User: The target is a YlxR family protein, with this sequence: MAKQKLVYRQCIVTKVVVLRSELIRVVKTKQEQVLVDLNYCLAGKGAYVKREVAIIEKMQKKQLLEKIFKTQIVDNIYLLLLKVVKEQEHSN

The starting minibinder is: NPERRMRMLANRAILRNFDAMIEILRDRMAAGEGDDPEEDQASLEKIEQQRAETMRKLEADEAADAADQ

Structure prediction before any mutation:
Amino acid sequence: MAKQKLVYRQCIVTKVVVLRSELIRVVKTKQEQVLVDLNYCLAGKGAYVKREVAIIEKMQKKQLLEKIFKTQIVDNIYLLLLKVVKEQEHSN
Amino acid sequence: NPERRMRMLANRAILRNFDAMIEILRDRMAAGEGDDPEEDQASLEKIEQQRAETMRKLEADEAADAADQ
């Protein structure tokens, strides 16, 4: 009989600890790639952000991912994050 | 159609992200480095399904964009 496993992480913008499932993981891999880890399956340094457009836009303005990963973050990452959040708001 | 073109850009970014994830998982599985090969295989299959759906959406938008040409 499998038990549900609850994982909690802190949002890098709000500093609030919530269920991991409420957050999107961005990871810097061993290959030095910054990726959106949609399935929480990749090894590497992770940063977690709430699934809200306003919070992602604030993260981008403050360059929090750049500070955490100490590298340039291409606009494609922010495009991806916003797309994921907007699609979830429609819940198809 | 600016809304469709923005959607196309986002979906191309999502596809690049999925391709990178797939490559990393496949390399990890081929090297025998993962902690749980069955979990890695399940993740790969799920990501491949997500990629296929995104590709279908992008192809539909590309066809619509070409027709408006």

Expert: All structures and outcomes here are computed, so a gain or loss reflects a prediction about the interface, not a measured affinity.

User: What does the first step do, with leucine in place of Ile14 and asparagine in place of Leu25 in the binder?

Expert: The prediction is essentially unchanged, so the starting design remains the incumbent, the best so far and the basis for the next step. On the binder's first helix, Leu14 lies against the target's Leu80 and Lys83 as isoleucine does. Asn25 only grazes target Cys41 and Leu42, where leucine packs. Elsewhere, binder Ala10 reaches target Leu79, while binder Met21 loses target Asp37 and Leu42. The mutations may offset each other.

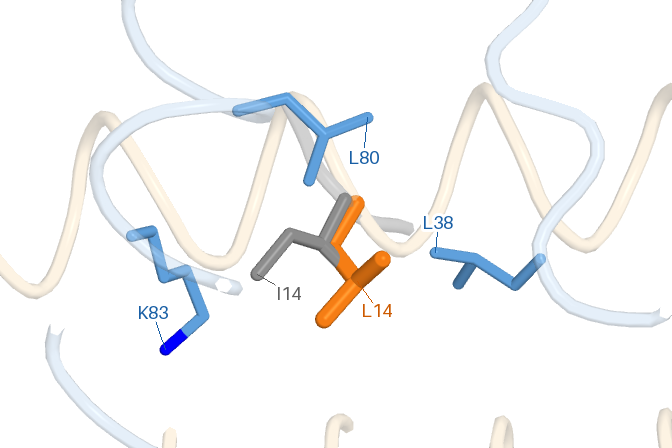
Leucine (orange) in place of Ile14 (gray), with the target's Leu38, Leu80 and Lys83 in blue. Only one of the repeated predictions is pictured each time, with dashes for its possible hydrogen bonds; the description keeps to bonds found in a majority of the models.

User: What about phenylalanine in place of Met21 and valine in place of Arg28?

Expert: That is a large predicted loss. In the incumbent, Met21 rests on the target's Asp37 and Leu42, and Arg28 hydrogen-bonds to the backbone of Cys41 in the same loop. The variant cannot be placed reliably on the target, so its contacts are unknown, and neither mutation can be blamed alone.

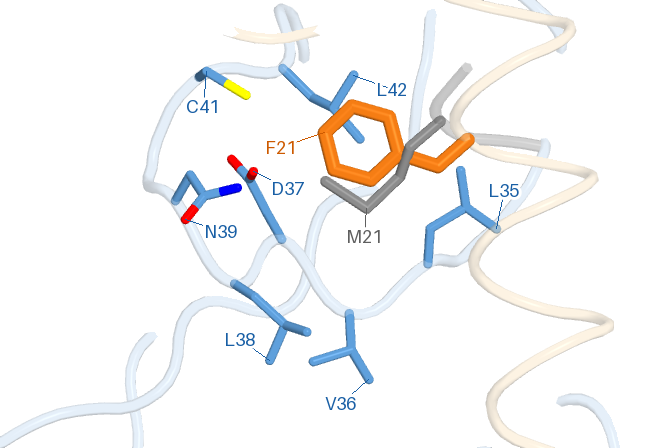
Phenylalanine in place of Met21, beside the target stretch from Leu35 to Leu42.

User: And tryptophan in place of Asn17?

Expert: The predicted loss is again large. Asn17, on the first helix, hydrogen-bonds to the backbone of target Val36 and nestles among Leu35, Val36 and Leu80. With tryptophan, no dependable binding arrangement emerges. The bulky ring probably cannot fit this site or reproduce the small amide's bond.

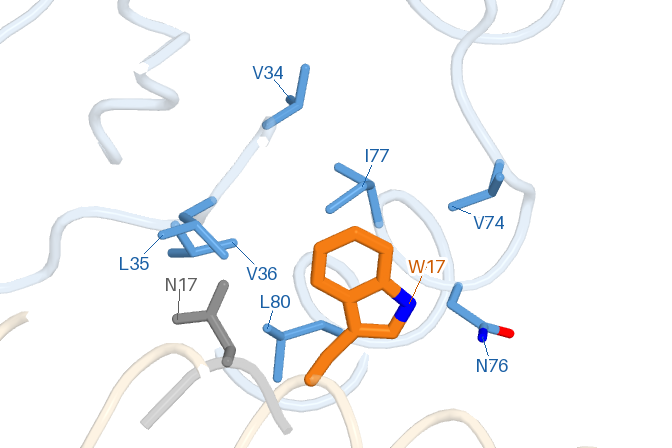
Tryptophan in place of Asn17, with target residues including Leu35, Val36 and Leu80.

User: How do leucine in place of Ala10 and valine in place of Leu25 fare?

Expert: They come out level with the incumbent and are not kept. Leu10, on the first helix, adds target Leu79 to alanine's contact with Lys83, while the shorter Val25 hardly reaches target Cys41 and Leu42. Packing added at one spot may balance packing surrendered at the other.

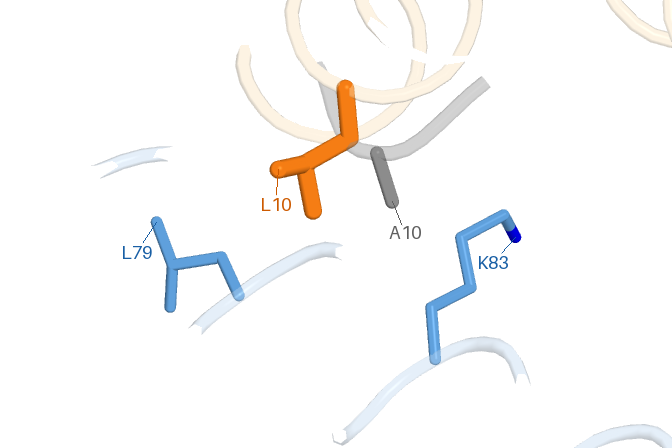
Leucine in place of Ala10, near the target's Leu79 and Lys83.

User: What happens with histidine in place of Ile47?

Expert: This step gives a predicted loss. Ile47, on the second helix, packs against the target's loop residue Asn39. Histidine keeps that contact and adds a hydrogen bond, and the binder's Lys46 and Gln50 also engage Asn39. These additions do not explain the loss, though the ring may be awkward to accommodate.

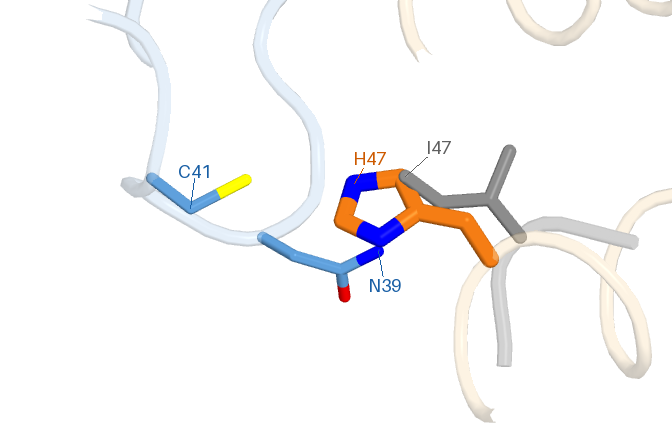
Histidine in place of Ile47, with target Asn39 and Cys41.

User: And threonine in place of Ile47?

Expert: Threonine brings a large predicted gain, and this variant becomes the incumbent. A hydrogen bond to target Asn39 replaces isoleucine's nonpolar contact. Binder Lys46 now packs against Asn39, binder Gln50 hydrogen-bonds to it, and binder Ala10 reaches target Leu79. Histidine draws the same partners around Asn39, so hydrogen bonding alone cannot account for the gain. A small polar side chain plausibly meets the target's amide without crowding it.

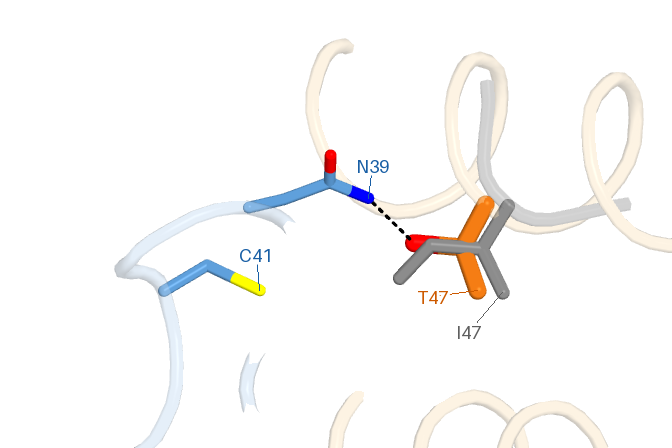
Threonine in place of Ile47, with target Asn39 and Cys41.

User: With Thr47 carried forward, what does glutamine in place of Ala10 do?

Expert: It produces a predicted loss. Alanine touches the target's Leu79 and Lys83, whereas glutamine touches only Lys83. A long polar side chain may sit poorly against this part of the target helix, though the missing contact need not be the cause.

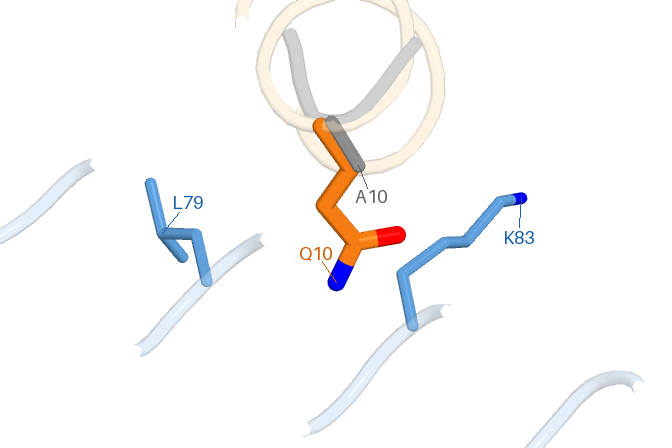
Glutamine in place of Ala10, near target Leu79 and Lys83.

User: What about glycine in place of Ala10 together with lysine in place of Arg16?

Expert: There is no appreciable predicted change, and the incumbent stays. Gly10 loses target Leu79 and only brushes Lys83. Arg16, which hydrogen-bonds to target Asn76 in the starting design, scarcely meets it in the incumbent, and lysine finds no lasting partner. These contacts appear dispensable, which suggests that glutamine's cost comes from something other than losing Leu79.

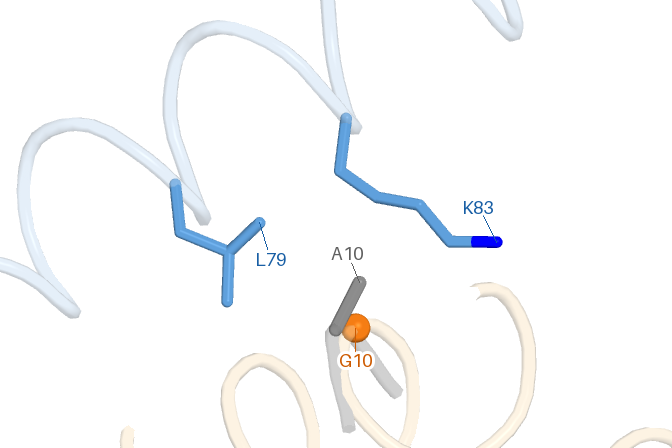
Glycine in place of Ala10, near target Leu79 and Lys83.

User: How does the design respond to aspartate in place of Phe18 and valine in place of Arg28?

Expert: It suffers a large predicted loss. Phe18, on the first helix, packs against target Leu38, which aspartate hardly touches. Valine cannot supply arginine's hydrogen bond to the backbone of target Cys41, and binder Gln50 also loses its bond to target Asn39. Both a charge beside leucine and the missing bonds could hurt. Val28 now features in two large losses, but always alongside another mutation.

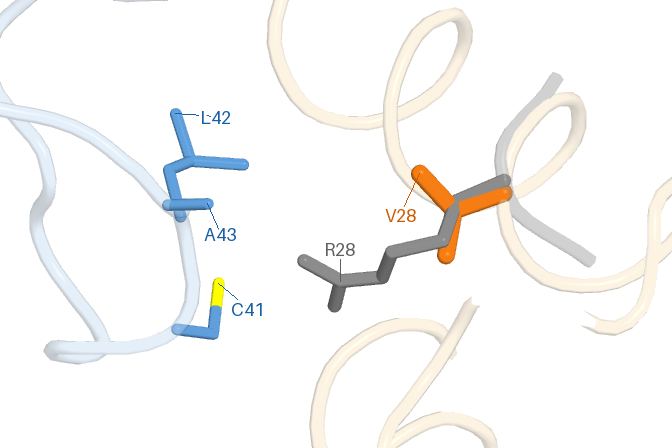
Valine in place of Arg28, with the target's Cys41, Leu42 and Ala43.

User: And arginine in place of Ala10?

Expert: A predicted loss follows. Arginine preserves alanine's contacts with target Leu79 and Lys83 but brings its positive charge close to target Lys86. Repulsion between the two is a likely reason.

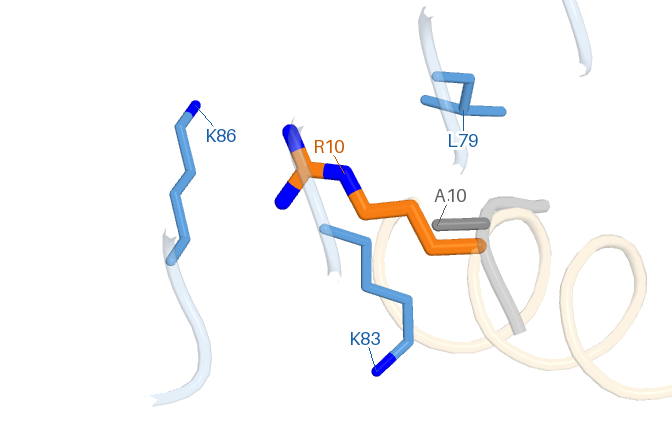
Arginine in place of Ala10, with target Leu79, Lys83 and Lys86.

User: What comes of threonine in place of Gln50?

Expert: This single mutation causes a large predicted loss. Gln50 reaches from the second helix to hydrogen-bond with target Asn39, while threonine makes no consistent target contact, probably because it is too short. Binder Lys57 also ends up near the like charge of target Lys83, and binder Ala10 loses target Leu79. Polarity at position 50 seems to need enough reach to be useful.

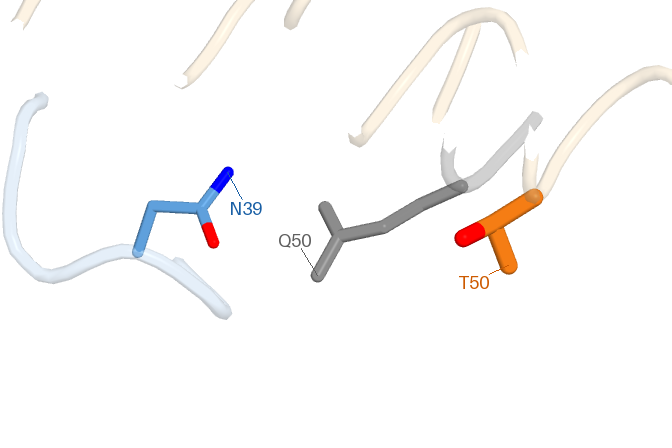
Threonine in place of Gln50, with target Asn39.

User: How about histidine in place of Asn17?

Expert: The result is a large predicted loss. The incumbent's asparagine bonds to the backbone of target Val36 and packs against Val36 and Leu80, but with histidine the modelled complex is too uncertain to read contacts from. Histidine and tryptophan can both donate hydrogen bonds, so their losses suggest that this site depends on asparagine's size and geometry.

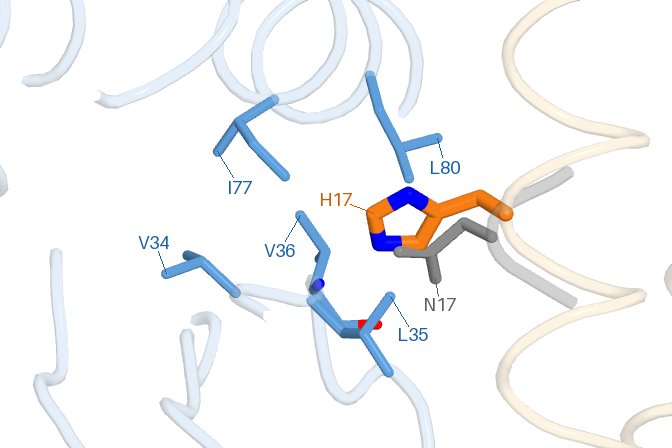
Histidine in place of Asn17, with target residues including Leu35, Val36 and Leu80.

User: What does leucine in place of Ile14 do by itself?

Expert: It yields a predicted gain, and Leu14 joins Thr47 in the incumbent. Both isomers contact target Leu80 and Lys83, so the contacts do not explain the difference. Leucine branches farther from the backbone, which generally suits a helix and may fit this surface better. In the first step, Asn25 may mask the benefit, although that variant also lacks Thr47.

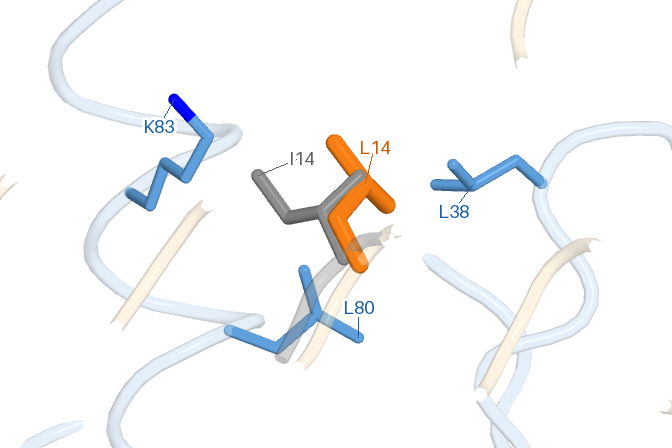
Leucine in place of Ile14, with target Leu38, Leu80 and Lys83.

User: And methionine in place of Phe18?

Expert: The prediction holds about steady, so the mutation is not carried forward. Methionine covers target Leu38 as phenylalanine does, while binder Met21 shifts from target Leu42 to Leu38. An aromatic ring seems unnecessary here when another hydrophobic side chain takes over.

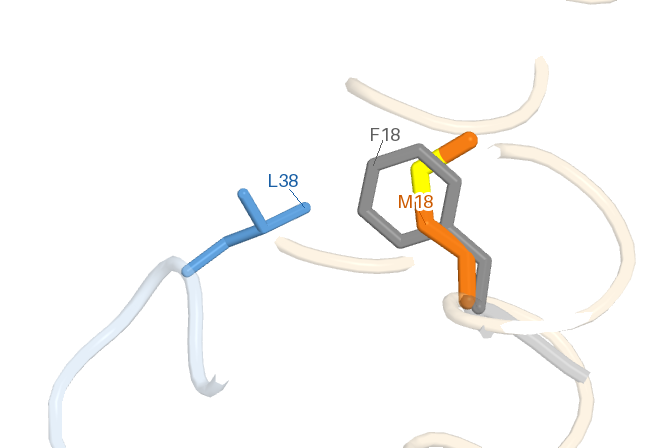
Methionine in place of Phe18, beside target Leu38.

User: What about arginine in place of Lys57?

Expert: Neither a gain nor a loss is predicted, and Lys57 stays. On the second helix, lysine only skims target Glu87, whereas arginine forms a salt bridge with it. Such pairs often yield little overall because both charges must give up favorable interactions with water, which may be the case here.

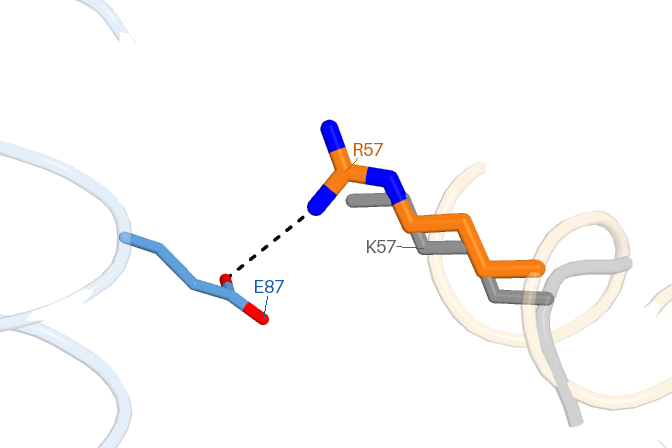
Arginine in place of Lys57, with target Glu87.

User: What if methionine in place of Phe18 comes with valine in place of Lys46?

Expert: The pair roughly ties with the incumbent, which is retained. Met18 again lies against target Leu38, joined by binder Met21. Val46 largely gives up lysine's packing against target Asn39, and binder Ala13 loses target Asn76. Since Met18 alone is also neutral, Lys46 appears to matter less around Asn39 than Thr47 or Gln50.

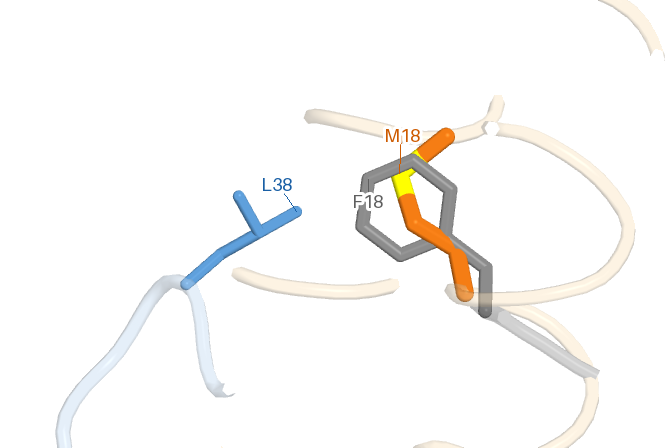
Methionine in place of Phe18 in the paired variant, beside target Leu38.

User: How does leucine in place of Met21 fare?

Expert: It leads to a large predicted loss. Leucine keeps methionine's contact with target Leu42 and adds Leu35, but binder Leu25 loses its own contact with Leu42. The branched side chain may disturb packing along the loop where flexible, unbranched methionine adapts. That reading is compatible with the loss for Phe21, though Val28 accompanies that mutation.

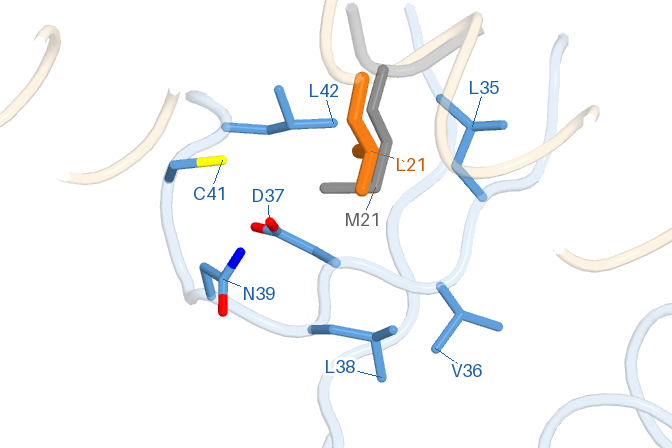
Leucine in place of Met21, with target residues including Leu35, Asp37 and Leu42.

User: And isoleucine in place of Ala13 with leucine in place of Phe18?

Expert: Together they give a predicted gain, and both enter the incumbent. On the first helix, Ala13 touches only target Asn76, while isoleucine extends to Leu79 and Leu80 as well. Leu18 maintains the contact with target Leu38, and binder Ala10 loses Leu79. Broader hydrophobic coverage by Ile13 is a plausible explanation, but no step separates the two mutations.

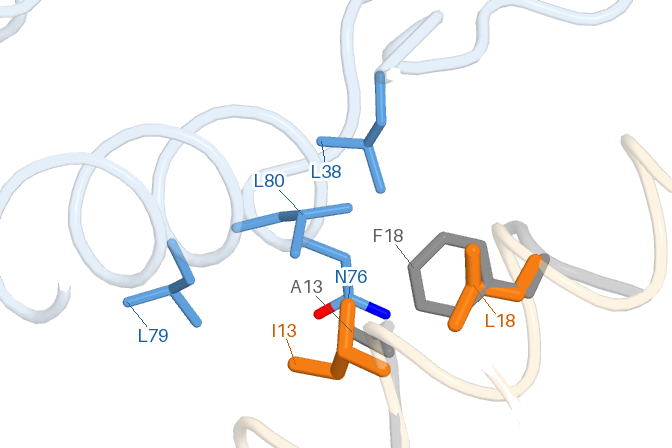
Isoleucine in place of Ala13 and leucine in place of Phe18, with target Leu38, Asn76, Leu79 and Leu80.

User: Which design is best overall?

Expert: The one carrying Ile13, Leu14, Leu18 and Thr47, which shows a large predicted gain over the start and a confidently modelled interface. Its sequence is: NPERRMRMLANRILLRNLDAMIEILRDRMAAGEGDDPEEDQASLEKTEQQRAETMRKLEADEAADAADQ

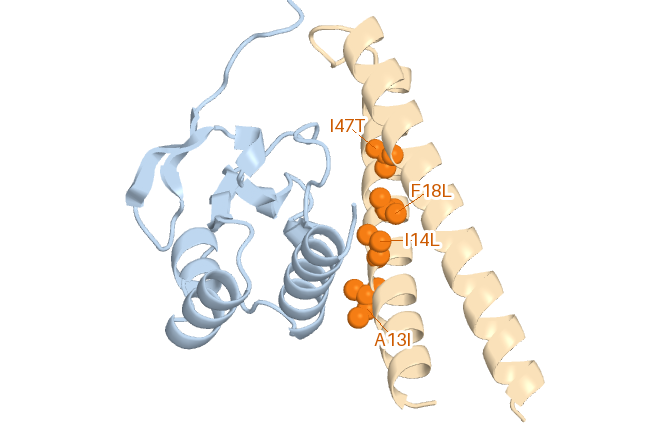
The final complex, with the target pale blue, the binder pale orange and the side chains that differ from the start as orange spheres.

User: What does this target want from a binder?

Expert: The predictions favor a first helix that surrounds Asn17, and its bond to the backbone of target Val36, with hydrophobic side chains. Leucine is preferred at 14, against target Leu80 and Lys83, and Ile13 and Leu18 are favored as a pair. Phenylalanine or methionine at 18 also covers target Leu38. Along the target loop, the predictions favor keeping Met21. Leu25 and Arg28 meet that loop at Cys41, though neither is changed alone.

On the second helix, they favor polar partners of suitable length for target Asn39: short threonine at 47 and longer glutamine at 50. Binder positions 16, 46 and 57 appear more tolerant.

They disfavor rings at 17, leucine at 21, histidine at 47, threonine at 50, and glutamine or arginine at 10, as well as valine at 28 combined with either Phe21 or Asp18.